Engineer: The target, a DUF4352 domain-containing protein from unclassified Spirochaetota, has this sequence: MSAESEGLTASLTFRDDAGLNREFGNEANPYRTEYNKMQFRRRMVFELTLSNGASQDYRFQLADCELQYGGKTVRATSAFQLIEEWRLMDSSRKMAAQKEPIIKKTLVATQKMVPPGTTLRGLVLFQGNLPAHGLARITIPGIEERSYLQFDYEF

The starting minibinder is: SLMDKLAEKIASILIKKIKEIAKEKGYSLEEGANEVISELLDFYDNILQELEEANEENEELNEEEFEEHVRQLRRFFKTVIKYIKEKFKKELN

Predicted complex (target, then binder):
């Protein structure tokens, strides 16, 4: 999926559980939707590539990235939030320790200045009571106040 | 502790809600508990986001105070969830 607004271009590529499990290992994969019986909580992971082709700096703010479906809005999850969730729910501190380095290395930063001619890469995570399939709209703010990069994702 | 007593009281209120939701939606008690726990995680995530933004944007909290707030929050939510899970695992078994 690709979008462009005022010289800012981005792509989002969905990363499924099977692919992430192959890359990180089943036990260490911090992005896995369910371990056991948490069927009311899904994780949707996208690989972001965002390039600033404009002449001004772009301030990326993760909390302003949103996923909308069925009239609900979910904000992107930060590394801090995901790490703390694993610390909260993981009865074995060993599992949280295995996942933290991966999260810190792969999840996009909460804030990042993207100067002209540079590119931001990383994973973007949305989580919550998300359905198994449907249509979602993902928005990332553009450079100007009311402009957005918009992605329509069918899953 | 006082925090543990508060967490148990909150868990008791949530257990009543779990039973009501399970009855209304035709869920098992375990499914109702998982839905409520998912809602608690959403709430927890929102509080963490507000703390993270305040800490990064203004640096108003000293780092030790921030870490202590995060630890206290985690302990409280972990205790609430523990009481819920233990209650329904016993009743289902």
């Amino acid at each position: 999926m690709s979008a462009e607004s005022e010289g800012l271009t981005a792509s989002l590529t969905f990363r499924d559980d099977a692919g992430l499990n192959r890359e990180f290992g089943n036990e260490a994969n911090p992005y896995r939707t369910e371990y056991n019986k948490m069927q009311f909580r899904r994780r949707m992971v996208f690989e972001l590539t965002l390039s600033n082709g404009a002449s001004q700096d772009y301030r990326f703010q993760l909390a302003d990235c949103e996923l909308q479906y069925g009239g609900k809005t979910v904000r992107a999850t930060s590394a801090f939030q995901l790490i703390e969730e694993w610390r909260l729910m993981d009865s074995s501190r060993k599992m949280a320790a295995q996942k933290e380095p991966i999260i810190k290395k792969t999840l996009v930063a909460t804030q990042k200045m993207v100067p002209p001619g540079t590119t931001l890469r990383g994973l973007v995570l949305f989580q919550g009571n998300l359905p198994a399939h449907g249509l979602a709209r993902i928005t990332i703010p553009g450079i100007e106040e009311r402009s957005y990069l918009q992605f329509d994702y069918e899953f | 502790s006082l925090m543990d007593k508060l967490a148990e009281k909150i868990a008791s209120i949530l257990i009543k809600k779990i039973k009501e939701i399970a009855k209304e939606k035709g869920y098992s008690l375990e499914e109702g508990a998982n839905e409520v726990i998912s809602e608690l995680l959403d709430f927890y995530d929102n509080i963490l986001q507000e703390l993270e933004e305040a800490n990064e944007e203004n640096e108003e909290l000293n780092e030790e105070e921030f870490e202590e707030h995060v630890r206290q929050l985690r302990r409280f939510f972990k205790t609430v969830i523990k009481y819920i899970k233990e209650k329904f695992k016993k009743e289902l078994n």

Where do they meet?

Analyst: The binder's second and third helices lie against the target's helical stretch from Phe80 to Met89, a loop carrying Phe40 and Arg41, and strand residues including Arg75. All structures and binding outcomes here are predictions, with no measurements behind them.

Engineer: After D45Y, E52R and E53V in the second helix, how well does this binder bind?

Analyst: Probably far less well. Binder Tyr45 rests against target Gln81, giving up aspartate's salt bridge to Arg41 and hydrogen bond to Gln127. Binder Arg52 keeps target Phe80 but loses the bond to Ser78, and Val53 makes no lasting contact. Lost polar pairings may explain it, though no single replacement can be blamed.

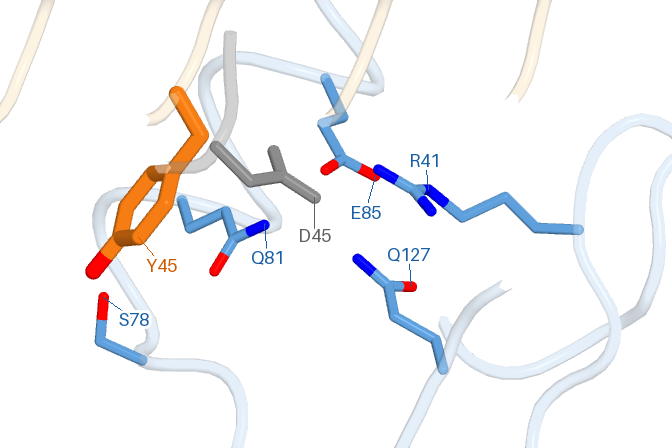
D45Y is shown with the old side chain gray, the new one orange, and target Arg41, Ser78, Gln81, Glu85 and Gln127 blue. Only one of the repeated predictions is pictured each time, with dashes for its possible hydrogen bonds; the text follows the consensus of the predictions, so the two can differ.

Engineer: Would Q49F, in the same helix, make binding worse or better?

Analyst: Better, by prediction. Binder Gln49 hydrogen-bonds to target Arg75, whereas phenylalanine lies against both Arg75 and Ala63. A ring covering alanine's methyl group and arginine's long side chain plausibly outweighs the lost bond. This becomes the best design so far.

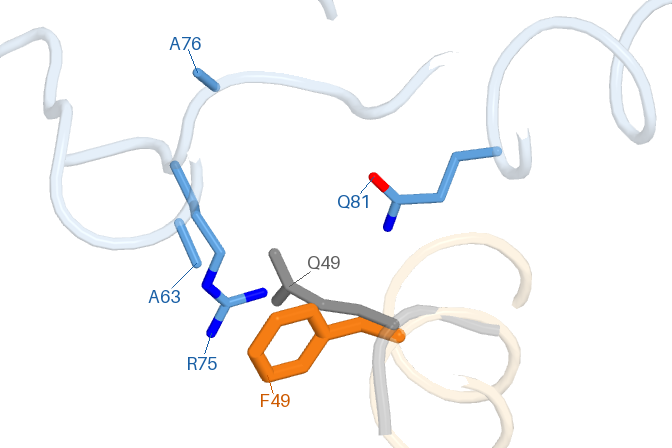
Q49F is shown with target Ala63, Arg75, Ala76 and Gln81.

Engineer: Is E35Y, earlier in that helix, an improvement or a regression?

Analyst: Neither; it is predicted to perform on par and is not kept. Binder Glu35 only grazes target Asn129, while tyrosine settles against Phe40. Binder Ser38 meanwhile loses its hydrogen bonds to target Arg41, which may cancel any gain.

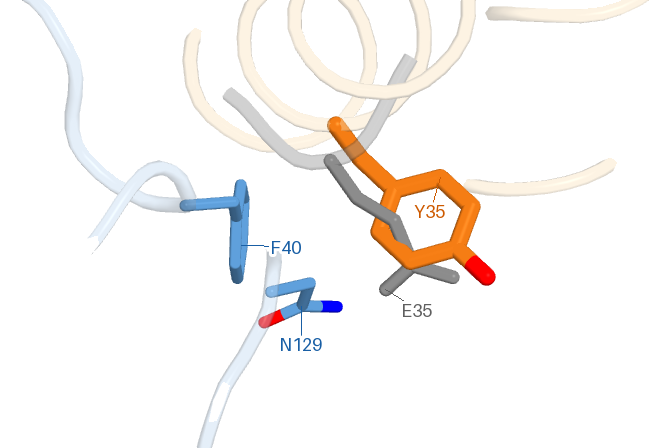
E35Y is shown with target Phe40 and Asn129.

Engineer: How does it bind after D42Q and F49D, plus F66L in the third helix?

Analyst: Probably less well. Binder Gln42 loses the salt bridge to target Arg41, and the smaller Leu66 no longer reaches target Phe80. Binder Asp49 pairs with target Arg75 and Gln81 but leaves Ala63. The new polar contacts apparently cannot cover these losses.

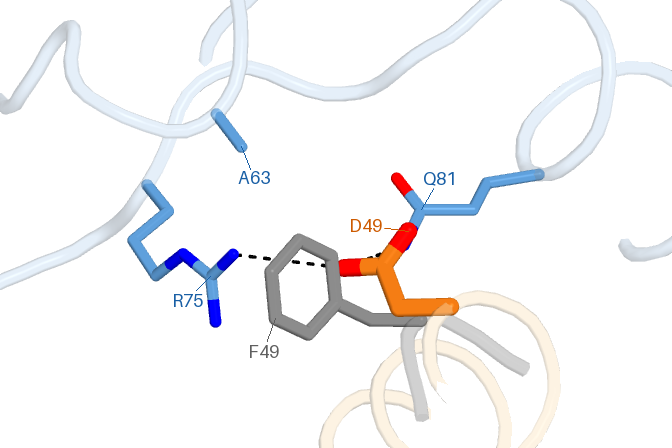
F49D is shown with target Ala63, Arg75 and Gln81.

Engineer: Would E56K, late in the second helix, help or hurt?

Analyst: Neither, in the predictions, so it is dropped. Binder Glu56 brushes target Gln111, and lysine brushes Thr110 and Gln111. Charge seems to matter little at this edge.

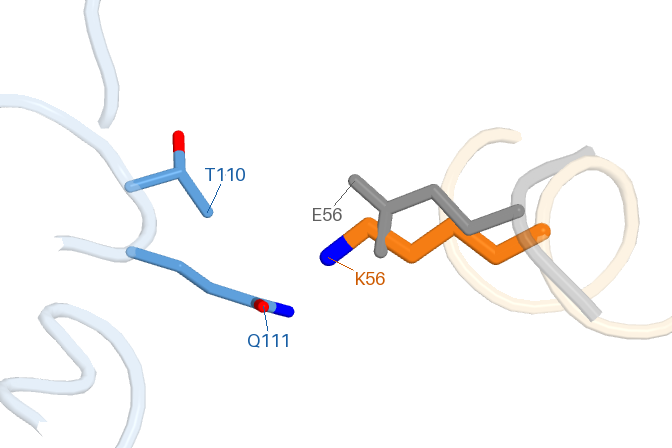
E56K is shown with target Thr110 and Gln111.

Engineer: Is Y44E, midway along that helix, an improvement or a regression?

Analyst: A large predicted regression. Binder Tyr44 sits against target Leu88, but with glutamate the complex has no reliable modelled arrangement. The likely cause is removing a ring from a hydrophobic partner while bringing negative charge near target Glu84 and Glu85.

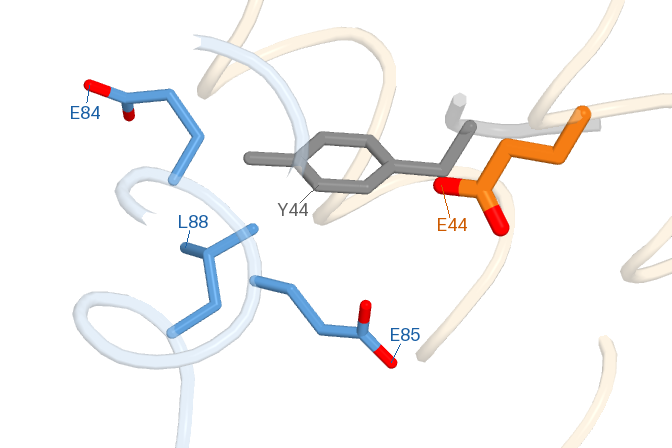
Y44E is shown with target Glu84, Glu85 and Leu88.

Engineer: How does it bind after D45N, with F77E and K85Y in the third helix?

Analyst: Probably less well. Binder Asn45 hydrogen-bonds to target Glu85 but loses Arg41 and Gln127. Binder Tyr85 adds a bond to the backbone of target Met38. Binder Glu77 still touches target Leu88, though a charged group presumably suits leucine less than phenylalanine does. Their separate effects are unknown.

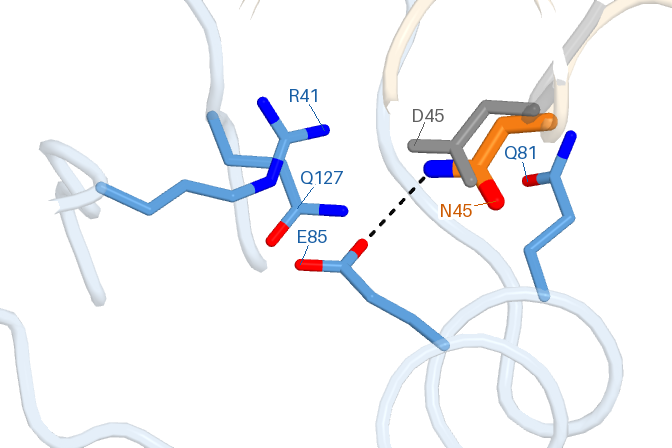
D45N is shown with target Arg41, Gln81, Glu85 and Gln127.

Engineer: Would E35Y and D45Q, with V70T in the third helix, make binding worse or better?

Analyst: Better, as modelled, and all three join Q49F in the best design so far. Binder Gln45 gives up target Arg41 and Gln127 but hydrogen-bonds to Glu85 and to both the side chain and backbone of Gln81. Its neutral amide also removes a like-charge pairing with Glu85. Binder Tyr35 engages target Asn129, Thr70 keeps valine's contacts with target Phe80 and Glu84, and binder Glu39 gains a salt bridge to target Lys72. Since E35Y alone changes little, Gln45 is a plausible contributor, but the credit belongs to the set.

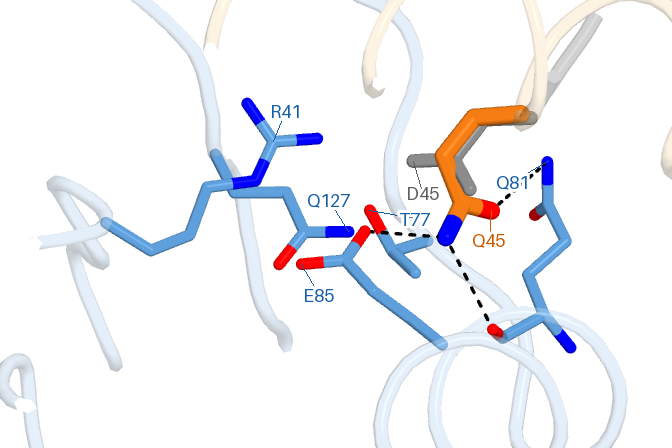
D45Q is shown with target Arg41, Thr77, Gln81, Glu85 and Gln127.

Engineer: Are I37R, Q45W and E52L, all in the second helix, an improvement or a regression?

Analyst: A large regression is predicted. Binder Trp45 retains only its backbone bond to target Gln81, and Leu52 loses target Ser78 and scarcely reaches Phe80. Binder Arg37 trades target Gln39 for Met89 and a salt bridge to Glu34, apparently too little compensation. Both designs with an aromatic at 45 fare badly, but both also replace Glu52.

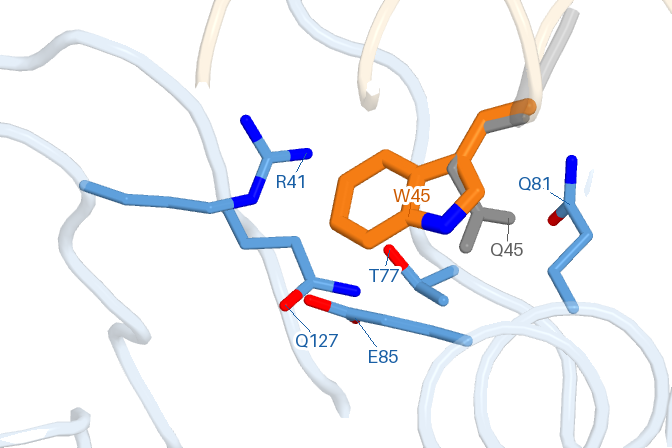
Q45W is shown with target Arg41, Thr77, Gln81, Glu85 and Gln127.

Engineer: After F49D alone, how well does it bind?

Analyst: Probably less well. Binder Asp49 forms a salt bridge with target Arg75 but abandons Ala63, and binder Gln45 loses a bond to target Gln81. This patch seems to prefer a ring's coverage to a complementary charge.

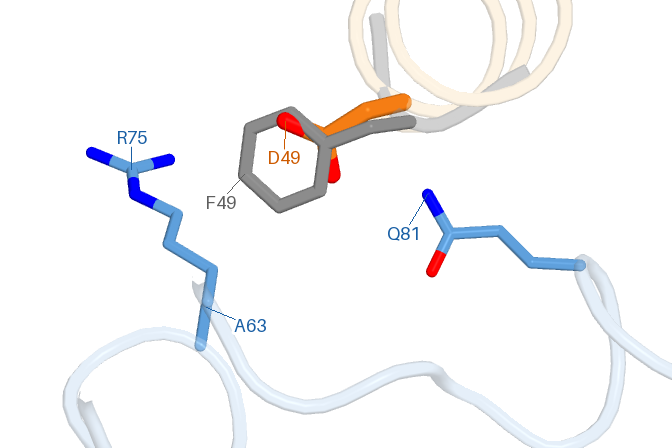
F49D is shown with target Ala63, Arg75 and Gln81.

Engineer: Would E31M, early in the second helix, make it worse or better?

Analyst: Neither, by prediction, and it is not kept. Neither glutamate nor methionine holds a contact with the target, so the added hydrophobicity has no partner.

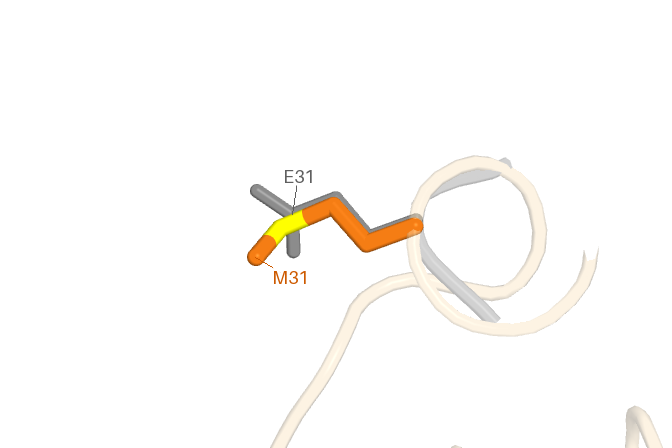
E31M is shown, with no target residue close enough to draw.

Engineer: Is N34S, a turn further along, an improvement or a regression?

Analyst: It is expected to perform on par, so asparagine stays. Binder Ser34 loses hydrogen bonds to target Gln39 and the Phe40 backbone but nestles against Met38 and Phe40. Binder Glu30 gains a salt bridge to target Lys37, suggesting this loop accepts alternative contacts.

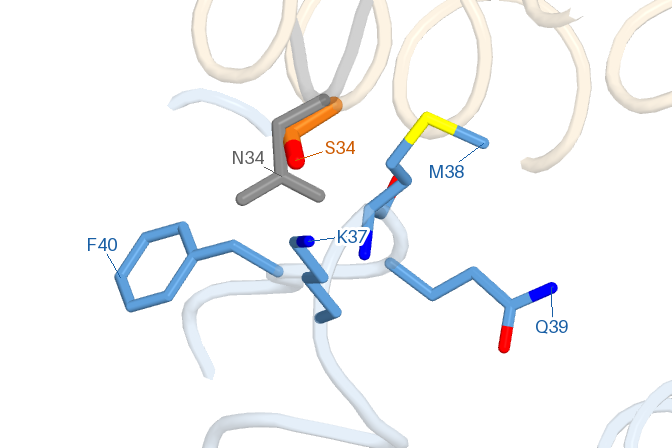
N34S is shown with target Lys37, Met38, Gln39 and Phe40.

Engineer: How does it bind after K16A in the first helix, with E31M and E57N in the second?

Analyst: Probably about as well, and none is kept. These positions have no lasting target contact before or after. Binder Phe77 gains contact with target Leu88, without evident benefit.

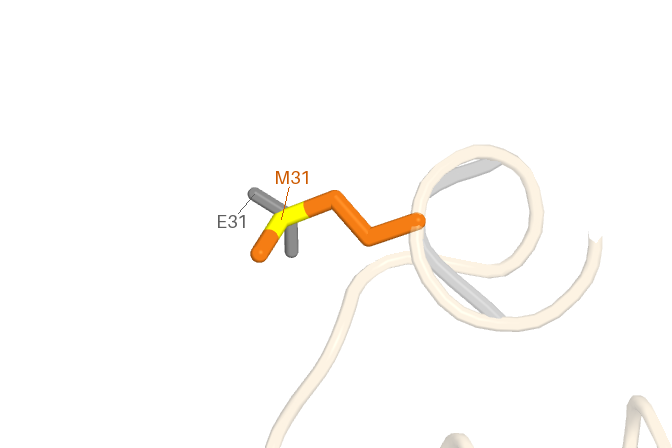
E31M is shown without target residues, since none is near enough.

Engineer: Would E31M and N46E, with T79L in the third helix, help or hurt?

Analyst: Neither, as computed, so these are dropped too. Binder Met31 and Leu79 stay clear of the target. Binder Glu46 turns asparagine's glancing contact with target Arg75 into a salt bridge, perhaps too peripheral to matter.

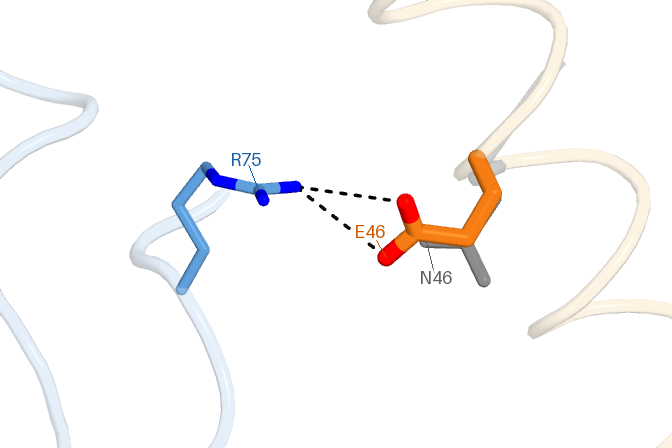
N46E is shown with target Arg75.

Engineer: Is F49Y, with F77Y and I81T in the third helix, an improvement or a regression?

Analyst: A predicted regression. Binder Tyr49 keeps target Ala63 and Arg75, and Tyr77 moves closer to Leu88. Binder Thr81 loses isoleucine's faint contacts with target Leu88 and Met89, while binder Tyr35 shifts from target Asn129 to Phe40. These changes do not clearly explain the decline.

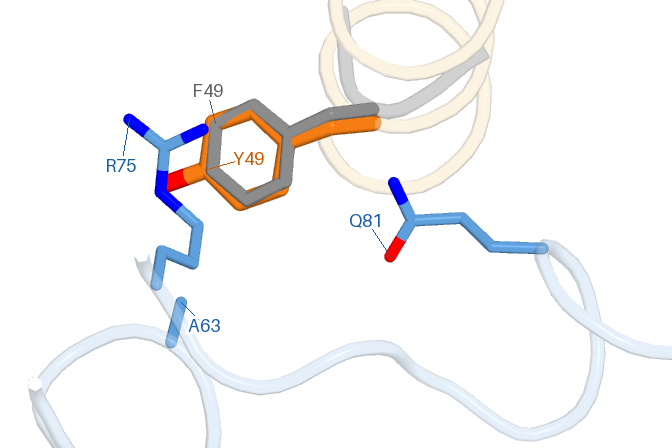
F49Y is shown with target Ala63, Arg75 and Gln81.

Engineer: After N46E alone, how well does it bind?

Analyst: Probably about as well, so Asn46 stays. Here binder Glu46 makes no lasting contact, suggesting its bridge to target Arg75 is unreliable.

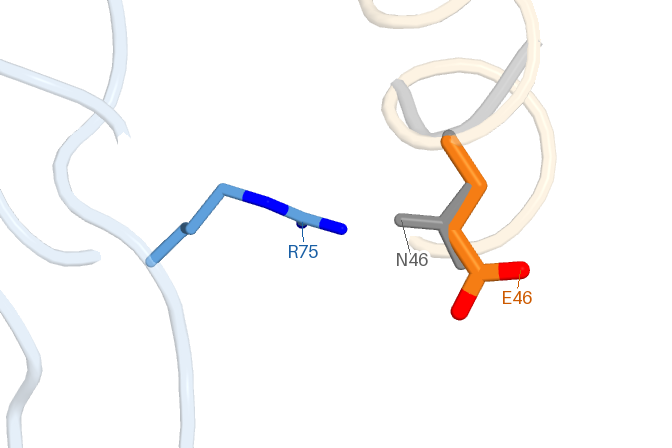
N46E is shown near target Arg75.

Engineer: Would Y44N, with F66M and I81Q in the third helix, make binding worse or better?

Analyst: Much worse, the predictions say. Binder Asn44 hardly reaches target Leu88. Binder Met66 still contacts target Phe80, and binder Gln81 grazes target Leu88 and Met89 as isoleucine does. Given the Y44E result, losing the tyrosine ring is the leading suspect, though it is not isolated here.

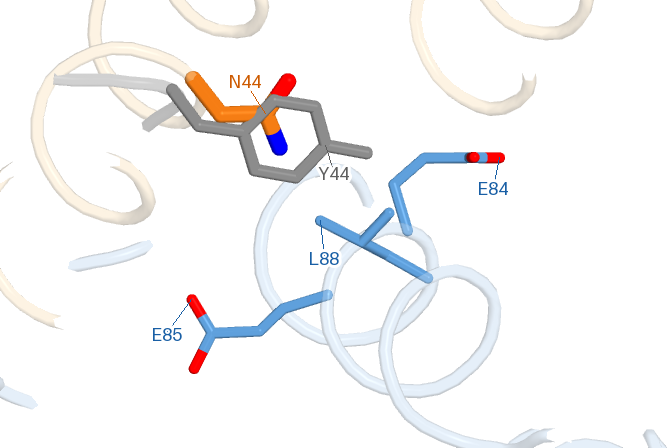
Y44N is shown with target Glu84, Glu85 and Leu88.

Engineer: Which design is best overall?

Analyst: The one carrying E35Y, D45Q, Q49F and V70T, which has a confidently modelled interface and is predicted to bind far better than the start: SLMDKLAEKIASILIKKIKEIAKEKGYSLEEGANYVISELLDFYQNILFELEEANEENEELNEEEFEEHTRQLRRFFKTVIKYIKEKFKKELN

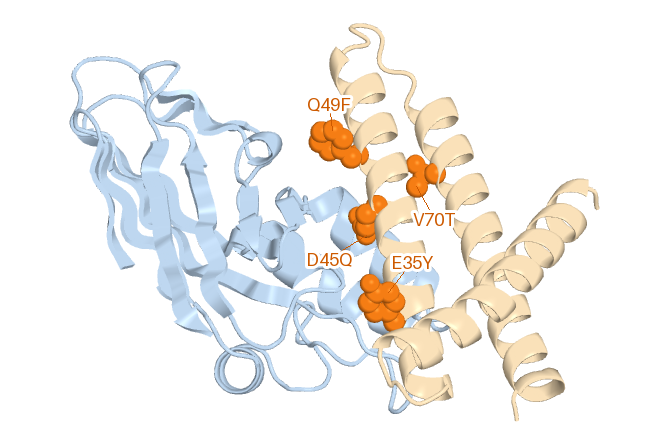
The final complex shows the target in pale blue, the binder in pale orange and the side chains that differ from the start as orange spheres.

Engineer: What does this target want from a binder?

Analyst: The predictions most clearly favor two aromatic side chains on the binder: Tyr44 against target Leu88, and Phe49 across target Ala63 and Arg75. With evidence only from combined replacements, they also favor Gln45 bonding to target Gln81 and Glu85, Asp42 pairing with target Arg41, Glu52 bonding to target Ser78, and Phe66 against target Phe80. Binder Leu41, Leu48 and Arg74 add contacts along the target's helical stretch but are untested.

Binder positions 31, 34, 46 and 56 tolerate the replacements tried, with no predicted gain. The predictions argue against acidic residues at 44 or 49 and, more tentatively, against a small polar residue at 44 or bulky aromatics at 45. They do not favor trading a well-placed ring for a salt bridge.